Researcher: The target is a HicB family antitoxin from Lactobacillaceae: MKKKFQNVVDAYPVIISYDSNETEYPYFAHIVDLDSDTTGQSLEDVIKMARCAIGDEIIARQDEGLDVPKASRNVQADSKDDIVTYIDINVNKYRATIDNRTVKKTVTIPSYLNELGQEKGINFSEALTNTLREKLNI

The starting antibody Fv is: VH: EVQLQESGPGLVKPSQSLSLTCTVTGYSFARSRMLNWLRQLPGNKLEWMGYILGLGTHLYNPSLKRRISITRDTSKNQFFLQLNSVTTEDTATYYCARGISRNRNRILYWGQGTSVTVSS VL: DIQMTQTTSSLSASLGDRVTISCRASQDINNYLNWYQQKPDGTVKLLIYYASNLESGVPSRFSGSGSGTDYSLTISNLDQDDIATYFCQQSKRRRLTFGGGTKLEIK

Predicted complex (target, then binder):
Amino acid sequence: MKKKFQNVVDAYPVIISYDSNETEYPYFAHIVDLDSDTTGQSLEDVIKMARCAIGDEIIARQDEGLDVPKASRNVQADSKDDIVTYIDINVNKYRATIDNRTVKKTVTIPSYLNELGQEKGINFSEALTNTLREKLNI
Amino acid sequence: EVQLQESGPGLVKPSQSLSLTCTVTGYSFARSRMLNWLRQLPGNKLEWMGYILGLGTHLYNPSLKRRISITRDTSKNQFFLQLNSVTTEDTATYYCARGISRNRNRILYWGQGTSVTVSS
Amino acid sequence: DIQMTQTTSSLSASLGDRVTISCRASQDINNYLNWYQQKPDGTVKLLIYYASNLESGVPSRFSGSGSGTDYSLTISNLDQDDIATYFCQQSKRRRLTFGGGTKLEIK
Repeated sequence: MKKKFQNVVDAYPVIISYDSNETEYPYFAHIVDLDSDTTGQSLEDVIKMARCAIGDEIIARQDEGLDVPKASRNVQADSKDDIVTYIDINVNKYRATIDNRTVKKTVTIPSYLNELGQEKGINFSEALTNTLREKLNI
Repeated sequence: EVQLQESGPGLVKPSQSLSLTCTVTGYSFARSRMLNWLRQLPGNKLEWMGYILGLGTHLYNPSLKRRISITRDTSKNQFFLQLNSVTTEDTATYYCARGISRNRNRILYWGQGTSVTVSS
Repeated sequence: DIQMTQTTSSLSASLGDRVTISCRASQDINNYLNWYQQKPDGTVKLLIYYASNLESGVPSRFSGSGSGTDYSLTISNLDQDDIATYFCQQSKRRRLTFGGGTKLEIK
């Protein structure tokens, strides 16, 4: 039975830099309060990756019983070329998205889709999972 | 206070692999740290070899790309250098170091360095 | 890769002097330039980051200046503890490169 943790809902400051010489992952993000780093293929990608890094680090600290610092404010980069932004996190929601446990859901579908899907050997659970991932943009 | 200490063999034969360990002490930390290996070749030539980040992402100096591996064991507060197929040109003092990634990498905490000789 | 050049490999000066160590990059590095001190026993210490920012605990007699491709480290009021080799390093690119070092000796 996993411990129930108090939720963390905050926006953490992140310093983003760019290196045009790095072809695969030109963007680099530093999460100031968690001393965590990640990279990305684009500005949008590194923001998504930074949110994941924030979530992963907070979860790891909670699971180990370590302190989780509150997000700082008024963070400034030392370099004028770098971007300071704030990236939101809801840790309990993030935990739910990485939970690998399978759950059962009872759904209804038209009879003809059930019959044709069975004839073609479609994995209904996989099909549902893939569709949900697309609609959630994950 | 953060401290880093290199350990490993001081003598390695050509064509073998060089393996070094860096032990990090003196801090409570998240596992997402920028950890570097550097070396100083004869003639004061400092060369950055690579880093590893907390999620396992690494970046290697292109000159070493096919021979180098940097890995970590967060449960032991250690990270490792492996350099394959060494030659006498790999004779150097090797440093492990923690970088500060805020506003680009700068190397704040350095190990004492360990001398490695590659010789028959 | 960005090549870093310190044309002066060795420099002699007297206690109390002011010395300047030069560093040139092969391309504009936008002040992404750090300075390090390596003592004779091999220990290395960061002095200056982002061309001119003094690292915490470093004496104010150390200063950095420059822009573009040309950078300098100035040591005022030279002290016996300043016997060391000084390296510049660019961090414009993630793949870091160092200058060849300038060895400072006291006459």

Modeller: All structures and binding outcomes here are computed, not measured.

Researcher: I number each chain sequentially and mark antibody residues HC (heavy) or LC (light); unmarked residues are the target's. In CDR-H3, HC Ser101 contacts Phe28, His30 and Asp37, HC Asn103 hydrogen-bonds to Asp78, and HC Arg104 contacts Ser17, Tyr18 and Asp82. LC Asn30 in CDR-L1 grazes Asp81. HC Ser101 to Met, HC Asn103 to Lys, HC Arg104 to Asn and LC Asn30 to Ser: keep or toss?

Modeller: Toss; predicted binding worsens greatly. HC Met101 loses the His30 hydrogen bond, and HC Asn104 and LC Ser30 make no steady contact. Lost polar contacts may contribute, but no single mutation can be blamed.

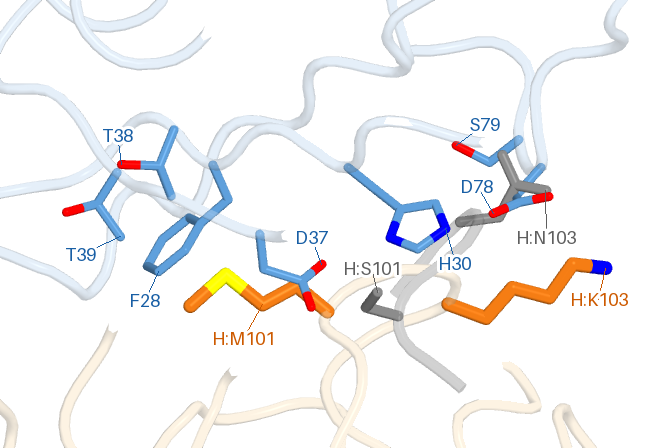
HC Ser101 to Met and HC Asn103 to Lys near Phe28, His30, Asp37 and Asp78, with old side chains gray, new ones orange and target residues blue. Dashes in these pictures mark polar contacts in a single prediction; a bond that most other predictions lack is treated as absent in the text.

Researcher: HC Leu53 in CDR-H2 packs against Phe28 and Asp37. I need a binder at least as good as the working design. Does HC Leu53 to Ile clear that bar?

Modeller: Yes, it roughly matches it in the predictions. Ile touches the same residues, probably because its size and hydrophobicity are similar. We stay with Leu.

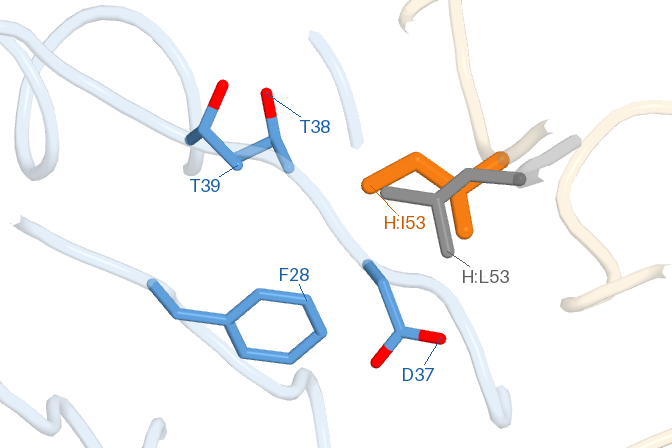
HC Leu53 to Ile beside Phe28, Asp37, Thr38 and Thr39.

Researcher: In CDR-H1, HC Phe29 has no steady contact and HC Ser32 rests against Ser36. Does combining HC Phe29 to His, HC Ser32 to Gly, HC Ser101 to Thr and HC Arg104 to Tyr strengthen the hold?

Modeller: Yes, modelled binding strengthens, and this becomes the working design. HC His29 grazes Glu57, Arg61 and Leu66. HC Gly32 forms a backbone-to-backbone hydrogen bond with Asp37, perhaps because it can approach more closely. HC Thr101 keeps serine's hydrogen bonds and adds packing on Asp37, while HC Tyr104 switches to Asp78. The credit belongs to the group.

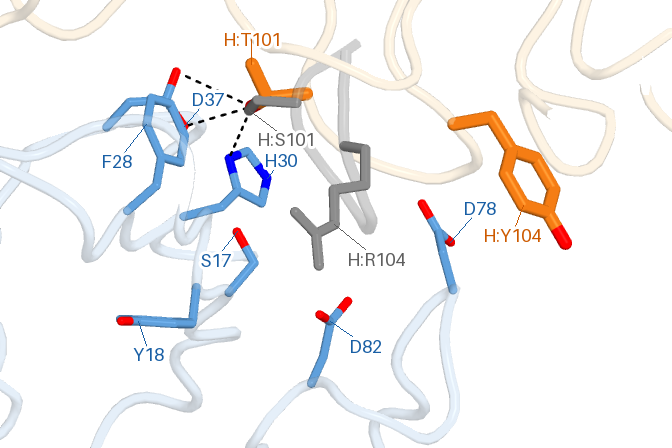
HC Ser101 to Thr and HC Arg104 to Tyr with Ser17, Tyr18, Phe28, His30, Asp37, Asp78 and Asp82.

Researcher: HC His58 in CDR-H2 has no steady target contact. Should I prioritize HC His58 to Thr?

Modeller: No particular reason; expected binding is essentially unchanged. Thr makes no steady contact either, which likely explains it. His stays.

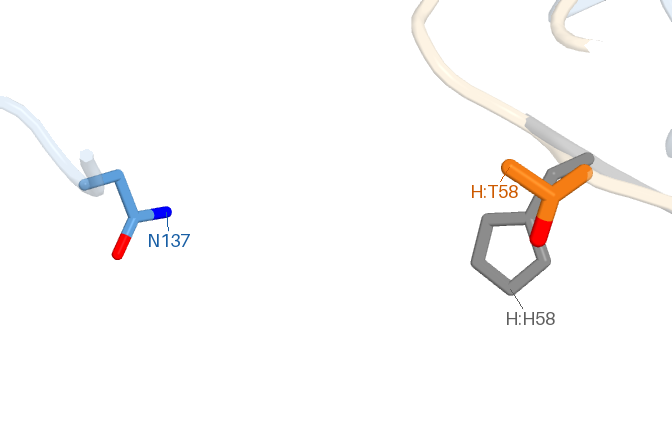
HC His58 to Thr, shown with Asn137.

Researcher: LC Arg94 in CDR-L3 lies against Glu22, Pro26 and Phe28 and hydrogen-bonds to the backbone of Tyr25 and Pro26. Determine whether binding rises after LC Arg94 to Leu.

Modeller: No, it is predicted to fall sharply, so Arg stays. Leu still touches Phe28 and picks up Asp19, but its side chain cannot donate hydrogen bonds. This loop seems to need arginine's reach and polar tip.

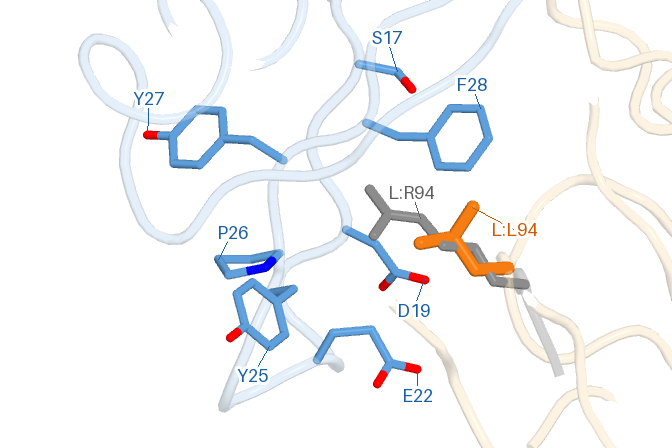
LC Arg94 to Leu among Asp19, Glu22, Tyr25, Pro26 and Phe28.

Researcher: In CDR-H2, HC Leu55 sits against helix residues Met49, Ala53 and Asp56, and HC Leu59 against Glu22. HC Arg102 in CDR-H3 covers His30 and Val32. HC Leu55 to Ser, HC Leu59 to Lys, HC Arg102 to Leu and LC Arg94 to Asn: keep or toss?

Modeller: Toss; computed binding is far worse. The variant has no reliable placement on the target, so contacts cannot explain the result.

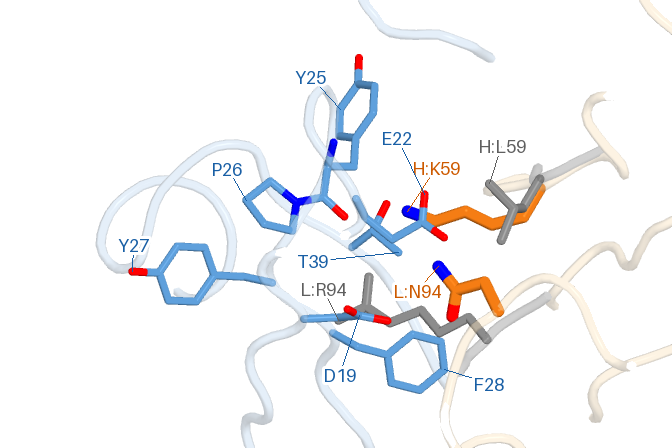
LC Arg94 to Asn and HC Leu59 to Lys, overlaid on the earlier pose near Glu22, Tyr25, Pro26 and Phe28.

Researcher: HC Thr57 in CDR-H2 only brushes Thr38 and Thr39. Does HC Thr57 to Gln at least equal the working design?

Modeller: Yes, and it is predicted to surpass it, so we carry it forward. Gln packs against Thr38 and hydrogen-bonds to it and to the Thr39 backbone. The longer side chain probably brings its amide within reach of this strand.

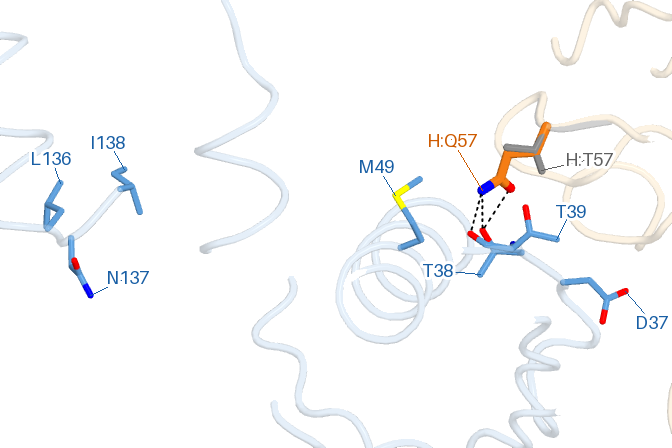
HC Thr57 to Gln beside Asp37, Thr38 and Thr39.

Researcher: HC Arg31 in CDR-H1 touches Ala60 and forms a salt bridge with Glu64. HC Asn103 bonds to Asp78 through its backbone, and LC Arg93 in CDR-L3 rests on Asn21. Do HC Arg31 to Asn, HC Leu59 to Phe, HC Asn103 to Arg and LC Arg93 to Lys together tighten the grip?

Modeller: No, predicted binding gets much weaker, and we drop them. HC Phe59 still touches Glu22 and HC Arg103 packs on Asp78, but HC Asn31 and LC Lys93 barely reach the target. The Glu64 salt bridge disappears, as does one between LC Arg95 and Glu22. Losing those charge pairs may be the shared cost.

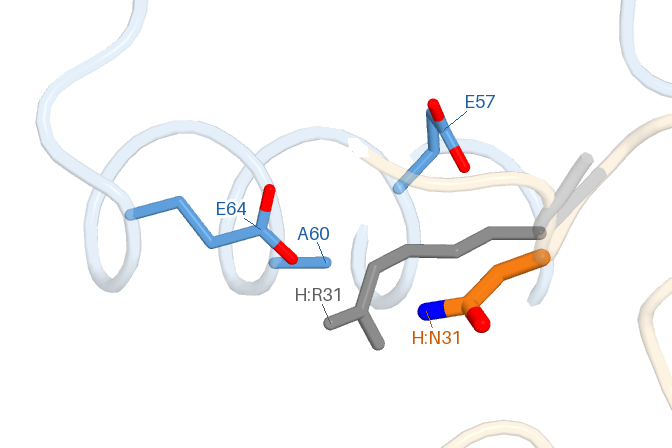
HC Arg31 to Asn near Glu57, Ala60 and Glu64.

Researcher: HC Leu53 now spans Phe28 and Asp37 through Thr39, and HC Leu55 also touches Cys52. Should I prioritize HC Leu53 to Tyr, HC Leu55 to Tyr, HC Leu59 to Pro and LC Arg94 to Gly as a set?

Modeller: No, deprioritize it; expected binding falls steeply. No trustworthy pose emerges. The tyrosines could crowd the interface and glycine removes arginine's bonding groups, but the cause remains unresolved.

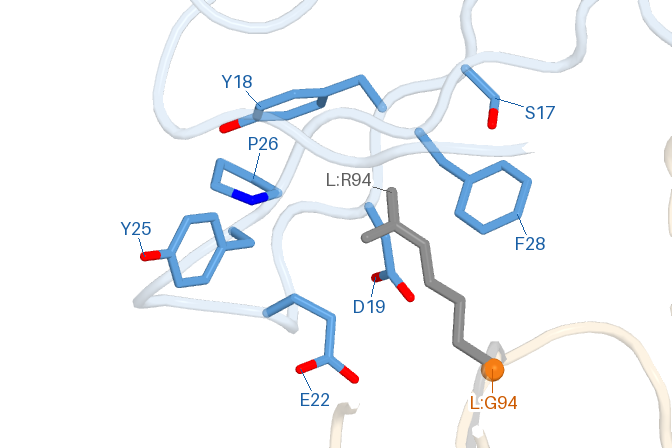
LC Arg94 to Gly, overlaid on the earlier pose near Glu22, Tyr25, Pro26 and Phe28.

Researcher: HC His29 now leans on Arg61. Determine whether binding rises after HC His29 to Gln.

Modeller: No, it stays about flat in the model. Gln only grazes Glu64, while HC Arg98 and HC Arg102 gain salt bridges to Asp35 and Asp78. The Arg61 contact seems dispensable, or is compensated. We retain His.

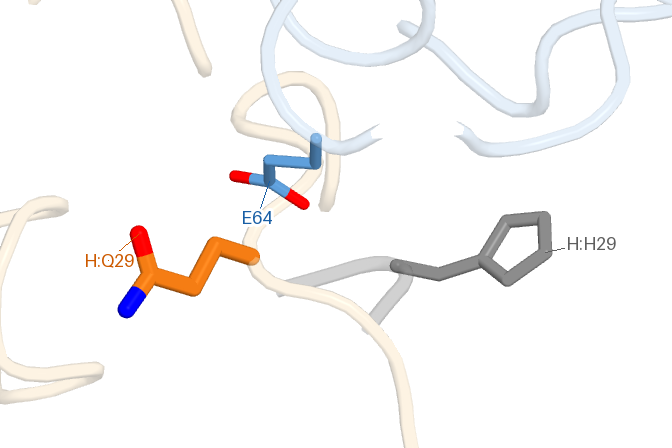
HC His29 to Gln near Glu64, with the old binder overlaid on the new pose.

Researcher: HC Gly32 and HC Gln57 bond to the strand from Asp37 to Thr39, and HC Arg102 covers Ile15, His30 and Val32. HC His29 to Gly, HC Gly32 to Ser, HC Gln57 to Thr and HC Arg102 to Asn: keep or toss?

Modeller: Toss; modelled binding worsens greatly. HC Ser32 has no steady contact, and the other three barely touch the target. The lost strand hydrogen bonds and packing plausibly add up.

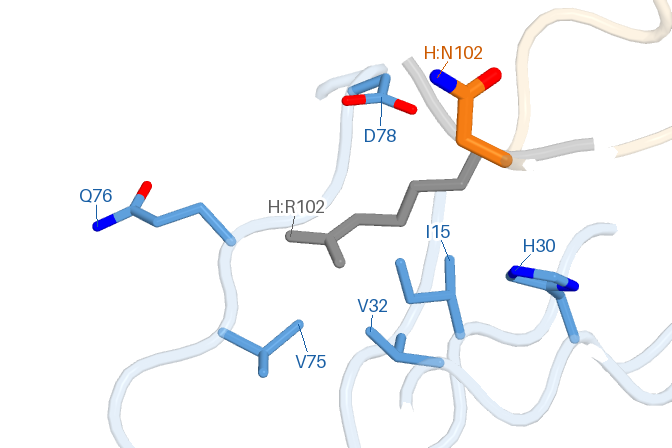
HC Arg102 to Asn near Ile15, His30 and Val32.

Researcher: Does HC Arg102 to Gly alone, at that same patch, match or beat the working design?

Modeller: No, it is predicted to fall short, so Arg stays. Gly only skims His30 and Asp78, and neighbouring HC Thr101 and HC Asn103 lose their hydrogen bonds to those residues. Arginine's long chain probably supplies packing and steadies the loop.

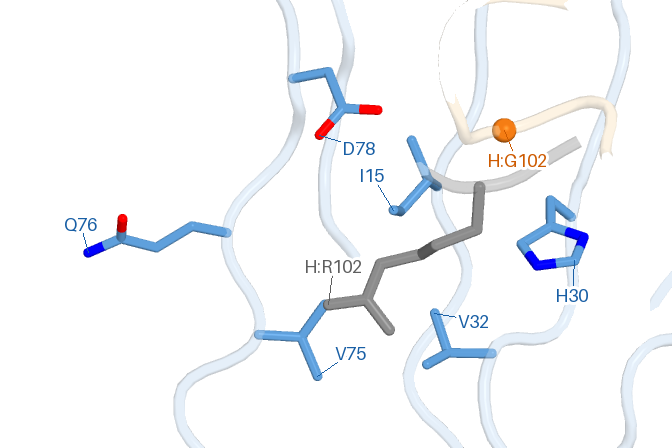
HC Arg102 to Gly near Ile15, His30, Val32 and Asp78.

Researcher: HC Tyr27 in CDR-H1 has no steady contact, HC Tyr51 in CDR-H2 brushes Phe28, and LC Arg95 in CDR-L3 pairs with Glu22. Do HC Tyr27 to Lys, HC Tyr51 to Ile, LC Arg93 to Lys and LC Arg95 to Pro strengthen the hold?

Modeller: No, computed binding gets far weaker, and we discard the variant. The antibody shifts; LC Lys93 grazes Asn21 and the other three make no steady contact. The Glu22 salt bridge goes, along with HC Arg33's bridge to Asp35 and HC Gly32's bond to Asp37. Altered loop shapes might be responsible.

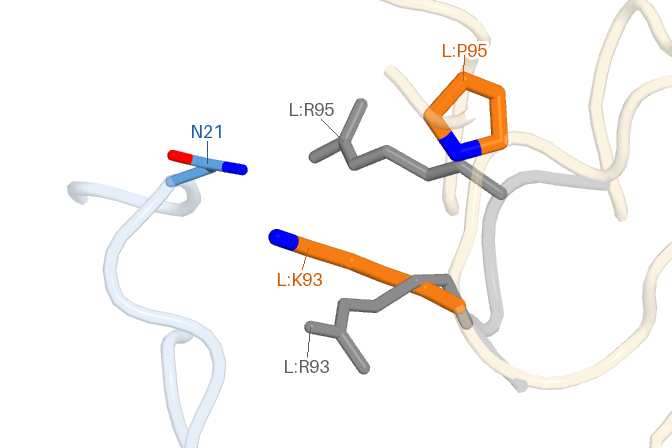
LC Arg93 to Lys and LC Arg95 to Pro near Asn21, with the old binder overlaid on the new pose.

Researcher: LC Arg94 still bonds to the Tyr25 and Pro26 backbone. Should I prioritize LC Arg94 to Asn alone?

Modeller: No, deprioritize it; predicted binding falls. Asn makes only a backbone hydrogen bond to Asp19. It is polar but apparently too short to replace arginine's bonds and packing.

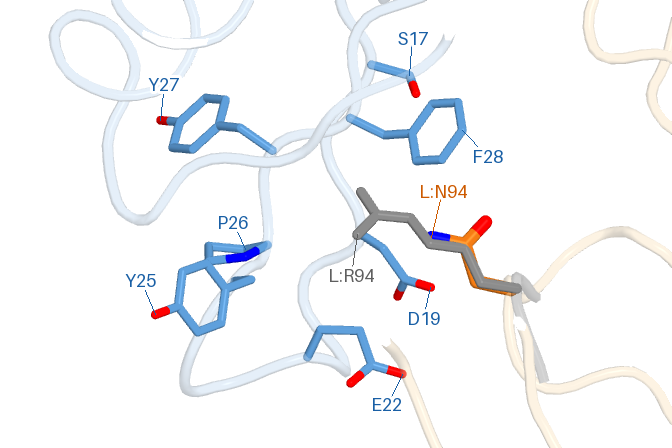
LC Arg94 to Asn among Asp19, Glu22, Tyr25, Pro26 and Phe28.

Researcher: Which design comes out best?

Modeller: The one carrying HC Phe29 to His, HC Ser32 to Gly, HC Thr57 to Gln, HC Ser101 to Thr and HC Arg104 to Tyr. It has a confidently modelled interface and is predicted to bind far better than the start: VH: EVQLQESGPGLVKPSQSLSLTCTVTGYSHARGRMLNWLRQLPGNKLEWMGYILGLGQHLYNPSLKRRISITRDTSKNQFFLQLNSVTTEDTATYYCARGITRNYNRILYWGQGTSVTVSS VL: DIQMTQTTSSLSASLGDRVTISCRASQDINNYLNWYQQKPDGTVKLLIYYASNLESGVPSRFSGSGSGTDYSLTISNLDQDDIATYFCQQSKRRRLTFGGGTKLEIK

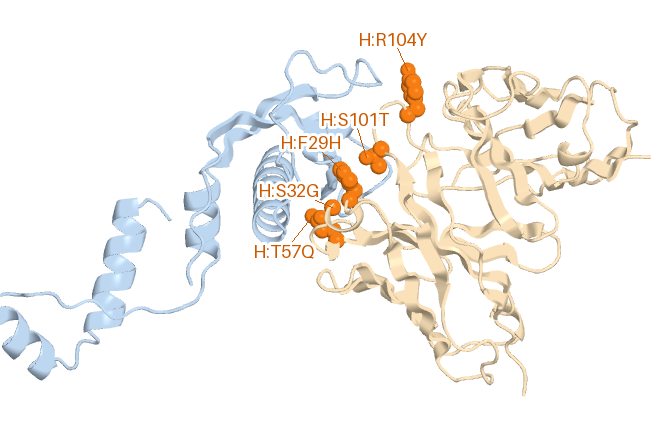
The final complex, with the target pale blue, the binder pale orange and side chains changed from the start as orange spheres.

Researcher: What does this target want from a binder?

Modeller: The predictions favor long side chains that both pack and hydrogen-bond, with Gln at HC 57 for Thr38 and Thr39, and Arg at LC 94 for the loop around Pro26. They also favor Arg at HC 102, lying across Ile15, His30 and Val32. Single mutations support all three.

With less direct evidence, they favor Gly at HC 32 beside Asp37, a small hydroxyl residue at HC 101, and Leu at HC 55 against the helix. Arginines at HC 31, HC 33 and LC 95 suit the acidic Glu64, Asp35 and Glu22. HC 53 accepts Leu or Ile, and HC 29 and HC 58 show some tolerance. Avoid shortening the anchoring side chains, removing the polar tip at LC 94, or giving up several salt bridges at once.